The target is a PqqD family protein from Lachnospiraceae, or perhaps one domain of it. The binder is a small protein of 93 residues, mostly helices with one short strand near the end.

Target sequence: MGRKKEKKENYLDYVFMKNPAYAWKEKEDGLVCLIIEWKGFYHWLAQKVFHRPKQSEIAMDALGSFVWKQLDGKRDMHEVAELVKQEFGEKADPVYERLIKFVEIMRDNKFVLLKEERKDA

Starting design: QKFKIDFDILKKLVNEMANSKDKKEFLKIFKKLVKYVRKSDKYKKYANQLQIMYDELKKSDAPFDKDQMLKLIRFVLLKIKAESGVINIKVIQ

Here is the predicted structure of the unmutated complex.
């Protein structure tokens, strides 16, 4: 049996958008923070489990913050990777693996949504 | 010697919960998730958090909101991923 197409190659053609259900803010240091709101019974449950009086927040590092800002529903992952290379140089290496891992986790958590994928010719 | 969490297994269980047809089926799969995470001594505190969430959901007469419950579960699993070093994030508050 042969192997299927590389997952990395498929992700390079993907276009992601931020999920509008999740607010986010840019802090004074330029880093992105995602905001997670809980509702009703689930707000109460979150307080019980996490001891949080308000919303939950997720702070991203410099690379994650930069990537997040580029996910505009228009750029594919190849274009985002090129922007990451320009911004961080060698510090982003291995850029494709790191980008795909970050975006995959964001997608799994529904923080970003797949808007389109390019089809093979 | 030490059990290591396979994140692909966690993703599969979460997808099964997302595809569940009702609260009863959701709870059945959620129980499997709690048991799986509990196998890890390293992440015992997160298994405890998931257990509390399971017990309270099971007892609750509140309208079941699968999407809200999955947000909570995914948030705990994200803390595990962050602590494991798979992703560079910090959970604040």
């Amino acid at each position: 049996m042969g192997r299927k197409k590389e997952k990395k190659e498929n992700y390079l053609d993907y276009v992601f958008m931020k999920n509008p259900a999740y607010a986010w803010k840019e802090k004074e240091d330029g880093l992105v923070c995602l905001i997670i709101e809980w509702k009703g019974f689930y707000h109460w449950l979150a307080q019980k489990v996490f001891h949080r009086p308000k919303q939950s927040e997720i702070a991203m590092d410099a690379l994650g913050s930069f990537v997040w800002k580029q996910l505009d529903g228009k750029r594919d992952m190849h274009e985002v990777a090129e922007l990451v290379k320009q911004e961080f140089g060698e510090k982003a290496d291995p850029v494709y693996e790191r980008l795909i891992k970050f975006v995959e986790i964001m997608r799994d958590n529904k923080f970003v949504l797949l808007k389109e994928e390019r089809k093979d010719a | 010697q030490k059990f290591k969490i396979d994140f692909d297994i966690l993703k599969k269980l979460v997808n099964e919960m997302a595809n569940s047809k009702d609260k009863k089926e959701f709870l059945k799969i959620f129980k499997k998730l709690v048991k799986y995470v509990r196998k890890s001594d390293k992440y015992k505190k997160y298994a405890n958090q998931l257990q509390i969430m399971y017990d309270e959901l099971k007892k609750s007469d509140a309208p079941f909101d699968k999407d809200q419950m999955l947000k909570l579960i995914r948030f705990v699993l994200l803390k595990i991923k962050a602590e494991s070093g798979v992703i560079n994030i910090k959970v604040i508050q």

The design lies across a groove of helix and strand. Lys11, on its helix 1, forms salt bridges with the target's Glu104 and Asp108. Its helix 3 runs beside the target helix holding Trp44, Leu45, Lys48 and Val49. Helix 4 brings Phe75 against the target's Ile36, Trp38, Phe50, Ser56 and Ile58, and Leu78 against Ile58, Asn109 and Phe111. Finally, the binder's strand pairs backbone to backbone with a target strand, Lys90 with Ala59 and Ile92 with Glu57.

Structures and outcomes alike are computed: each change in binding is a model's forecast, not a measurement. Every variant is compared with the parent sequence, the best design so far.

## Q68W + I89V

What if helix 4 swaps Gln68 for a large aromatic, Q68W, while the strand trims Ile89 with I89V? The variant is predicted to bind about as well as the parent sequence, which stays unchanged. Gln68 touches the target's Lys39 and Tyr42; Trp68 keeps both and adds Glu37 and Trp38. Val89 still meets Ile58. Nearby, though, the binder's Lys71 loses its hydrogen bond to the backbone of Glu37, which may offset the tryptophan's extra contact.

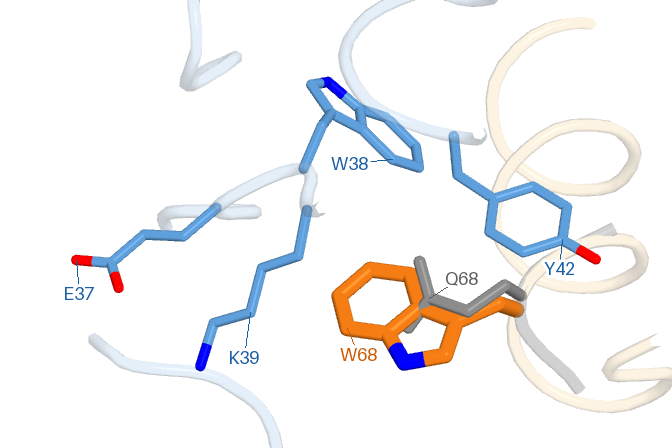
Q68W beside the target's Glu37, Trp38, Lys39 and Tyr42, with the old side chain in gray, the new one in orange and the target's residues in blue. These views use one predicted model apiece and draw its polar contacts as dashes; some don't hold up in repeat predictions, and the text doesn't count them.

## I52K + D67E

Can helix 3 carry a lysine in place of Ile52, with D67E made at the start of helix 4? This variant is predicted to bind better, and both mutations pass into the parent sequence. The contacts don't say why. Residue 52 lies against the target's Lys48 and Val49 before and after, and residue 67 has no lasting contact with the target either way. Nor can the gain be assigned to one mutation.

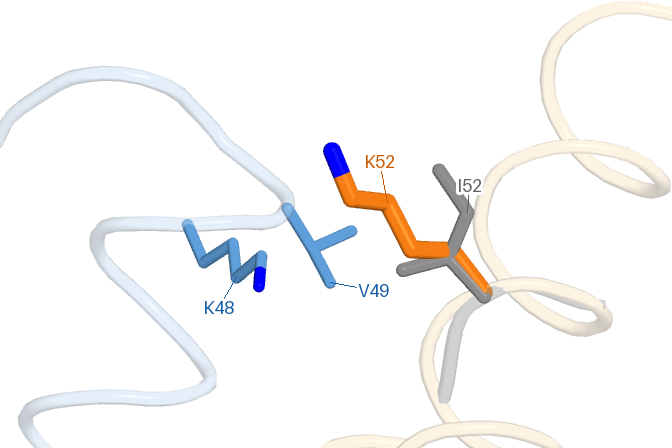
I52K beside the target's Lys48 and Val49.

## A62R + K81D

What do two charge changes do, A62R in the loop before helix 4 and K81D further along that helix? The variant is predicted to bind worse, so neither is kept. Arg62 still rests on the target's Phe41, as Ala62 did, and Asp81 still meets Ile105 in place of Lys81. The binder's Ile89 and Asn88 even pick up new contacts. Nothing in the contacts accounts for the loss.

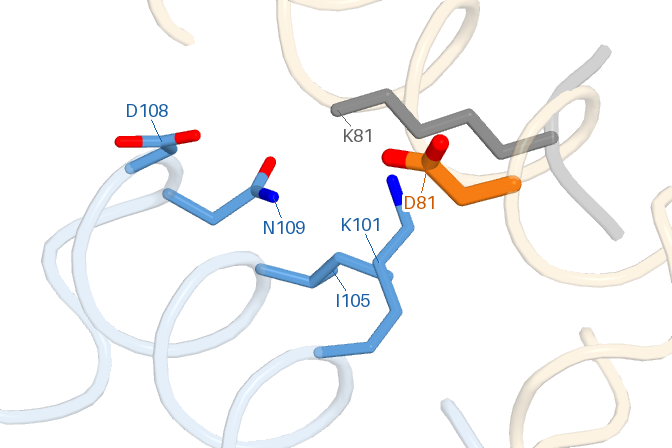
K81D near the target's Lys101, Ile105, Asp108 and Asn109.

## P63M + K71V

Does Lys71 need its charge, or will K71V do, tried here with P63M in the loop? By the model, binding is about level, and the parent sequence stands. Lys71 contacts the target's Tyr22 and Trp38, and its side chain hydrogen-bonds to the backbone of Glu37. Val71 keeps only Trp38. A nonpolar side chain suits that aromatic ring, which may make up for the lost bond. Residue 63 merely grazes Tyr42 in both versions.

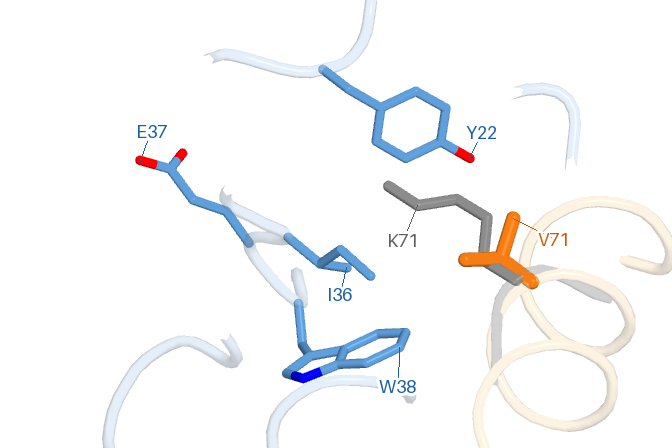
K71V beside the target's Tyr22, Ile36, Glu37 and Trp38.

## F75M + L78Q

How much can the nonpolar face of helix 4 change, with F75M and L78Q together? The variant is predicted to bind far more weakly, and both mutations are dropped. Phe75 sits among the target's Ile36, Trp38, Phe50, Ser56 and Ile58, while Leu78 meets Ile58, Asn109 and Phe111. For the variant, the model offers no pose reliable enough to read new contacts from. A polar glutamine facing Ile58 and Phe111 is a plausible part of the trouble, but the two mutations aren't separated.

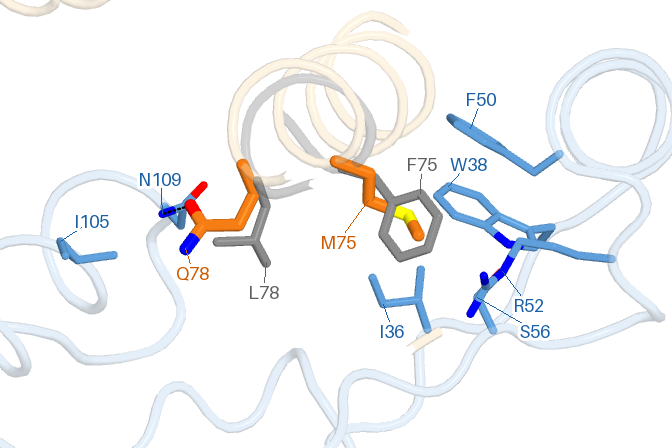
F75M and L78Q near the target's Ile36, Trp38, Phe50, Arg52, Ser56, Ile105 and Asn109.

## A18E + Q68E

What do two new negative charges bring, A18E on helix 1 and Q68E on helix 4? The model predicts a gain, and the parent sequence takes up both. Ala18 has no lasting contact with the target; Glu18 forms a salt bridge with Lys110. Gln68, which touches only Tyr42 in this parent, becomes a glutamate that reaches Lys39 too. Opposite charges near the target's lysines probably help, though the shares of the two mutations are unknown.

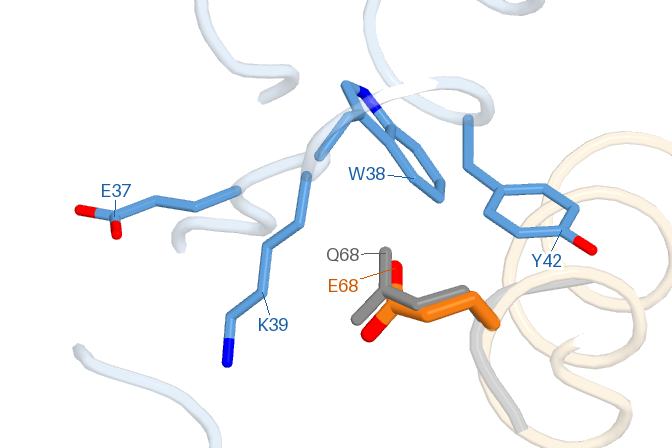
Q68E near the target's Glu37, Trp38, Lys39 and Tyr42.

## I89S + Q93I

Could the binder's strand trade a nonpolar contact for hydrogen bonds, with I89S, while Q93I changes the tail? This variant is predicted to bind worse and is set aside. Ile89 rests on the target's Ile58. Ser89 loses that contact, bonding instead to Asp61 and to the backbone of Gly64. Ile93 gives up Phe50 and only skims Glu57. Small, polar serine is probably a poor substitute beside Ile58, but Lys11 also loses its salt bridge with Glu104, so the cause is mixed.

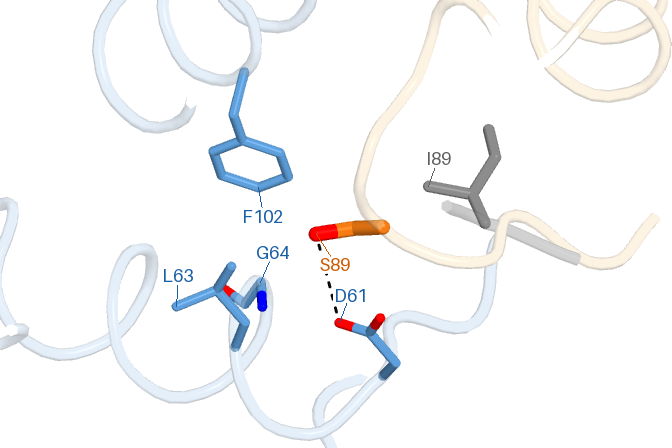
I89S near the target's Asp61, Leu63, Gly64 and Phe102, with the old binder laid onto the new pose.

## E68L + L78F

Would larger or greasier side chains on helix 4 grip better, as in E68L and L78F? The variant is much less likely to bind, by the model, and the parent sequence holds. Leu68 keeps Tyr42 but loses Lys39. Phe78 retains Leu78's contacts with the target's Ile58, Asn109 and Phe111 and adds Ile105 and Met106. More contact doesn't bring better predicted binding here; perhaps the bulkier ring is crowded, something a list of contacts wouldn't reveal.

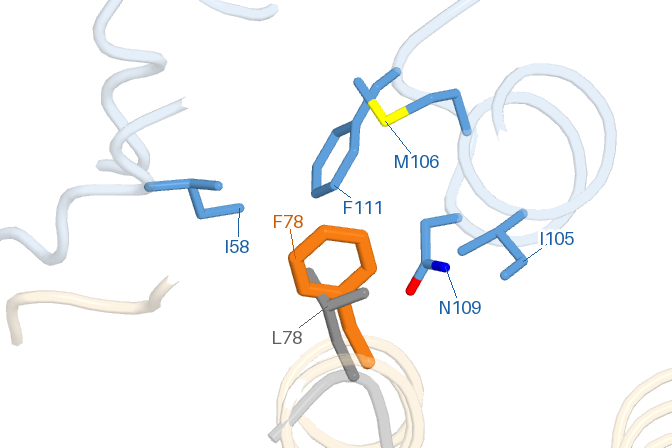
L78F beside the target's Ile58, Ile105, Met106, Asn109 and Phe111.

## I89F + K90R

Can the strand take a phenylalanine at 89, alongside K90R? A loss is predicted, and neither mutation goes forward. Phe89 leaves the target's Ile58 for Leu63, Gly64 and Phe102. Next to it, residue 90 no longer pairs backbone to backbone with Ala59, and Arg90 only brushes the residues around it. Phenylalanine may simply be too large for isoleucine's place, although K90R could contribute as well.

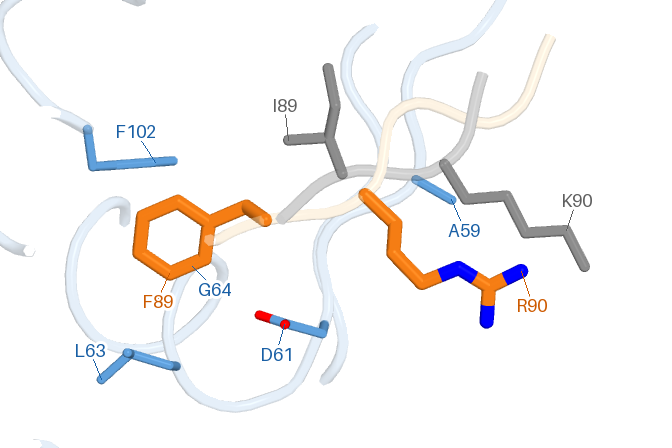
I89F and K90R near the target's Ala59, Asp61, Leu63, Gly64 and Phe102, with the old binder laid onto the new pose.

## K11F + K52R

What becomes of helix 1 when its lysine turns aromatic, K11F, while K52R keeps the charge on helix 3? The pair is predicted to bind more weakly, and the parent sequence remains. Lys11 makes salt bridges with the target's Glu104 and Asp108; Phe11 only rests on Asp108. Arg52 keeps the side-chain hydrogen bond to the backbone of Lys48 and the contact with Val49. Losing a positive charge beside two acidic residues is the likelier cause, though not an isolated one.

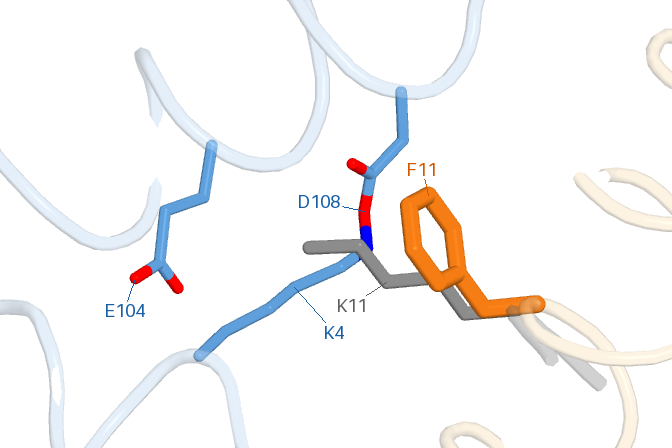
K11F near the target's Lys4, Glu104 and Asp108.

## Q49N + E56S

Do shorter polar side chains suffice on helix 3, with Q49N and E56S? The variant is predicted to bind worse, and both are left behind. Glu56 forms a salt bridge with the target's Lys48 and lies against Trp44 and Leu45. Ser56 keeps just a hydrogen bond to Lys48. Asn49 holds on to Val49 but loses Phe50, and the binder's Lys52 loses its contacts too. Serine is probably too short, and without charge, to replace glutamate.

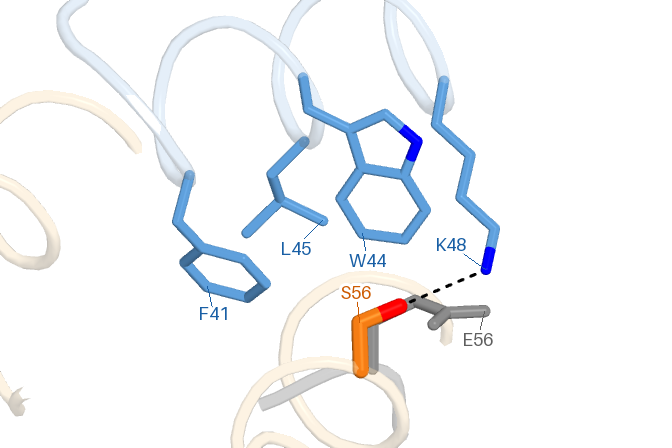
E56S near the target's Phe41, Trp44, Leu45 and Lys48.

## M53L + L72P

Can helix 4 accept a proline, L72P, with M53L on helix 3? The model expects better binding, and both mutations join the parent sequence. The contacts don't explain it. Leu72 touches the target's Trp38, Tyr42, Leu45, Ala46 and Phe50, whereas Pro72 keeps only Trp38 and Phe50. Leu53 meets Leu45 and Val49 just as Met53 did. Proline often disturbs helices, so this result is worth remembering, but not worth turning into a rule.

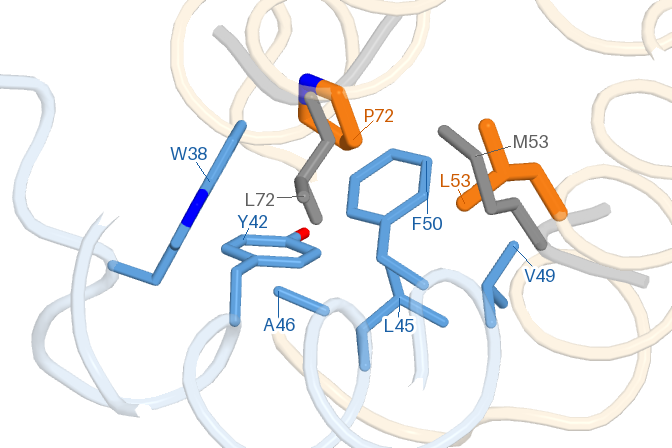
L72P and M53L beside the target's Trp38, Tyr42, Leu45, Ala46, Val49 and Phe50.

## L57T + K90N

What if Leu57 on helix 3 becomes smaller and more polar, L57T, as the strand takes K90N? This variant is less likely to bind, by the model, and is not kept. Leu57 sits against the target's Tyr42; Thr57 loses it and only grazes Leu45. Asn90 still pairs with Ala59 through the backbone. The weaker nonpolar contact at 57 is a reasonable suspect, with K90N not ruled out.

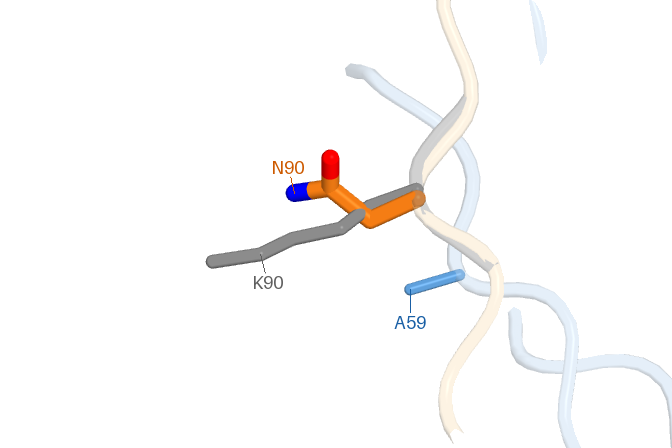
K90N beside the target's Ala59.

## R74E + F75H + V91L

How does helix 4 fare with its charge reversed by R74E and its aromatic changed by F75H, while V91L enlarges the strand? Predicted binding is far worse, and all three are discarded. Arg74 hydrogen-bonds to the backbone of the target's Asp108 and touches Asn109 and Lys110; Glu74 barely reaches the site. His75 keeps Trp38 but loses Ile36, Phe50 and Ser56. Leu91 does gain Ile58. Histidine's polarity may suit this largely nonpolar pocket poorly, but three mutations share the result.

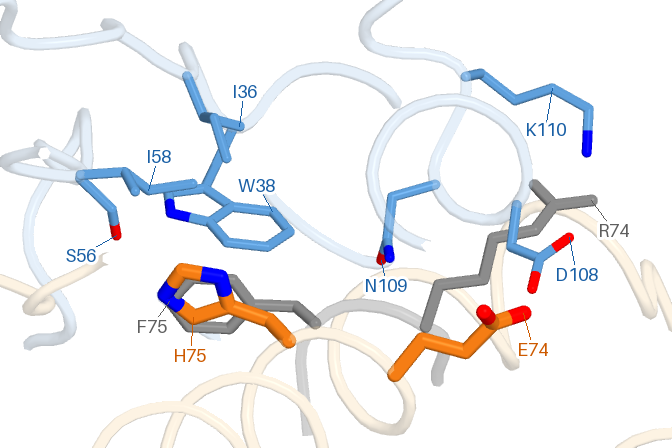
F75H and R74E near the target's Ile36, Trp38, Ser56, Ile58, Asp108, Asn109 and Lys110.

## K52P + F75R + I87T

Can an arginine fill the place of Phe75, F75R, when K52P and I87T are made as well? The model predicts a large loss, and the parent sequence is unchanged. Arg75 still touches the target's Trp38, Phe50 and Ser56, even adding a hydrogen bond to Ser56, but it loses Ile36. Pro52 lacks the bond to the backbone of Lys48, and Thr87 loses Phe102 and Ile105. Polar or charged groups replacing nonpolar ones at 75 and 87 probably cost binding, in shares that can't be divided.

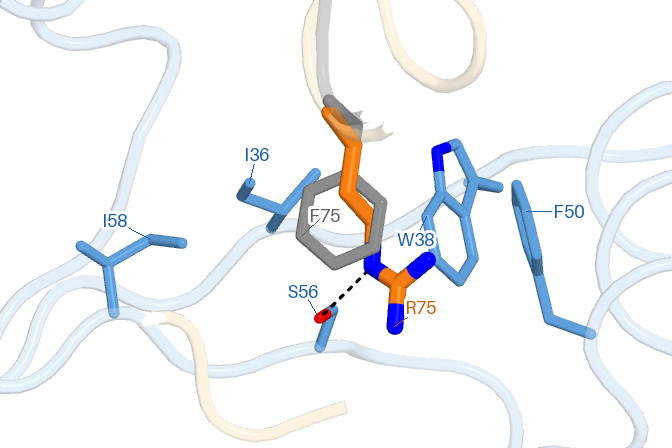
F75R near the target's Ile36, Trp38, Phe50, Ser56 and Ile58.

## R74H + K90H

Is histidine an adequate stand-in for two basic residues, R74H and K90H? The variant is predicted to bind worse, so the parent sequence keeps both originals. His74 retains the side-chain hydrogen bond to the backbone of the target's Asp108, but gives up Asn109 and Lys110. His90 keeps its backbone pairing with Ala59. The shorter side chain at 74 may explain part of the loss.

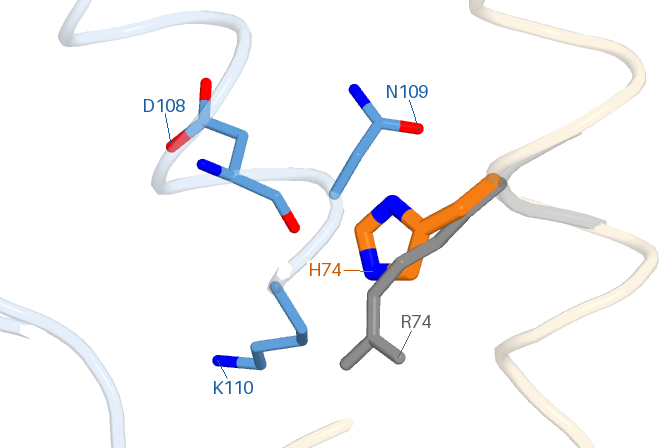
R74H beside the target's Asp108, Asn109 and Lys110.

## E68M + F75V

Does position 75 need a ring at all, or will F75V serve, together with E68M? The two are predicted to bind about equally, and nothing is carried forward. Val75 keeps the target's Trp38 and Phe50 while losing Ile36 and Ser56. Met68 stays on Tyr42, as Glu68 does. Valine is smaller but still nonpolar, which may be why the site tolerates it.

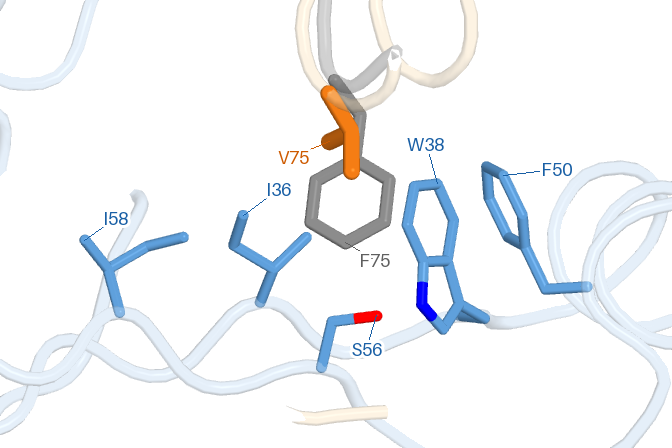
F75V near the target's Ile36, Trp38, Phe50, Ser56 and Ile58.

## N19D + D65R + K81Q

What follows from D65R at the edge of helix 4, with N19D on helix 1 and K81Q further down? This variant is predicted to bind more tightly, and all three mutations are adopted. Asp65 only skims the target's Tyr42; Arg65 lies against both Phe41 and Tyr42. Gln81 stays on Ile105, and Asp19 has no lasting contact. Arginine's longer side chain can cover more of those aromatic rings, a likely but unproven source of the gain.

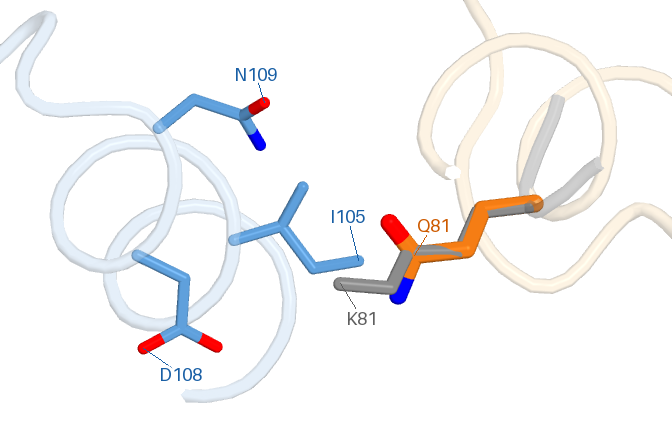
K81Q near the target's Ile105, Asp108 and Asn109.

## What this target wants from a binder

The last variant is the best overall, predicted to bind far better than the starting design.

Final design: QKFKIDFDILKKLVNEMEDSKDKKEFLKIFKKLVKYVRKSDKYKKYANQLQKLYDELKKSDAPFRKEEMLKPIRFVLLKIQAESGVINIKVIQ

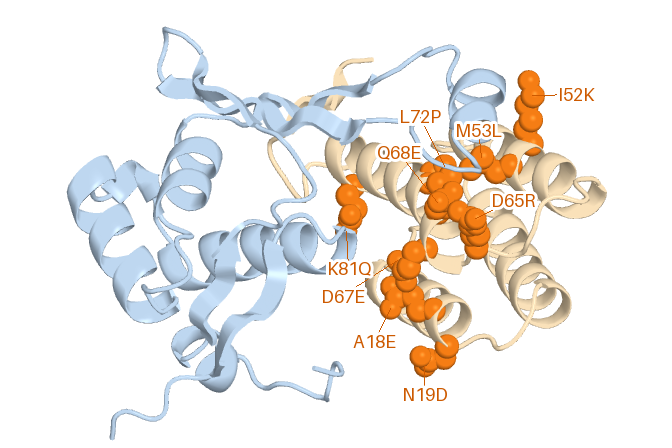
The whole final complex, with the target in pale blue, the binder in pale orange and the side chains that differ from the start as orange spheres.

The predictions favor a nonpolar core on helix 4. At 75, phenylalanine or valine suits the target's Trp38 and Phe50, while histidine and arginine appear only in variants that fall far behind. Leucine looks best at 78, since polar glutamine and bulkier phenylalanine both come with large losses. On the strand, isoleucine or valine at 89 suits Ile58; serine and phenylalanine do not fare well.

Around that core, charge should match the target. The predictions favor lysine at 11 facing Glu104 and Asp108, glutamate at 56 facing Lys48, and arginine at 74 near Asp108. Glutamate at 18 can pair with Lys110. Glutamate at 68 arrives with a gain, though other side chains there sometimes break even. Arginine at 65 looks promising against Phe41 and Tyr42.

Some lessons stay loose. Lysine at 90 outlasts every replacement tried, even where its backbone pairing survives, and the gains that came with I52K and L72P have no clear explanation in the contacts. Since every variant combines mutations, these are leanings to test one at a time. What to avoid is clearer: polar groups in the nonpolar core, oversized rings at 78 and 89, and the loss of charges that already have a partner.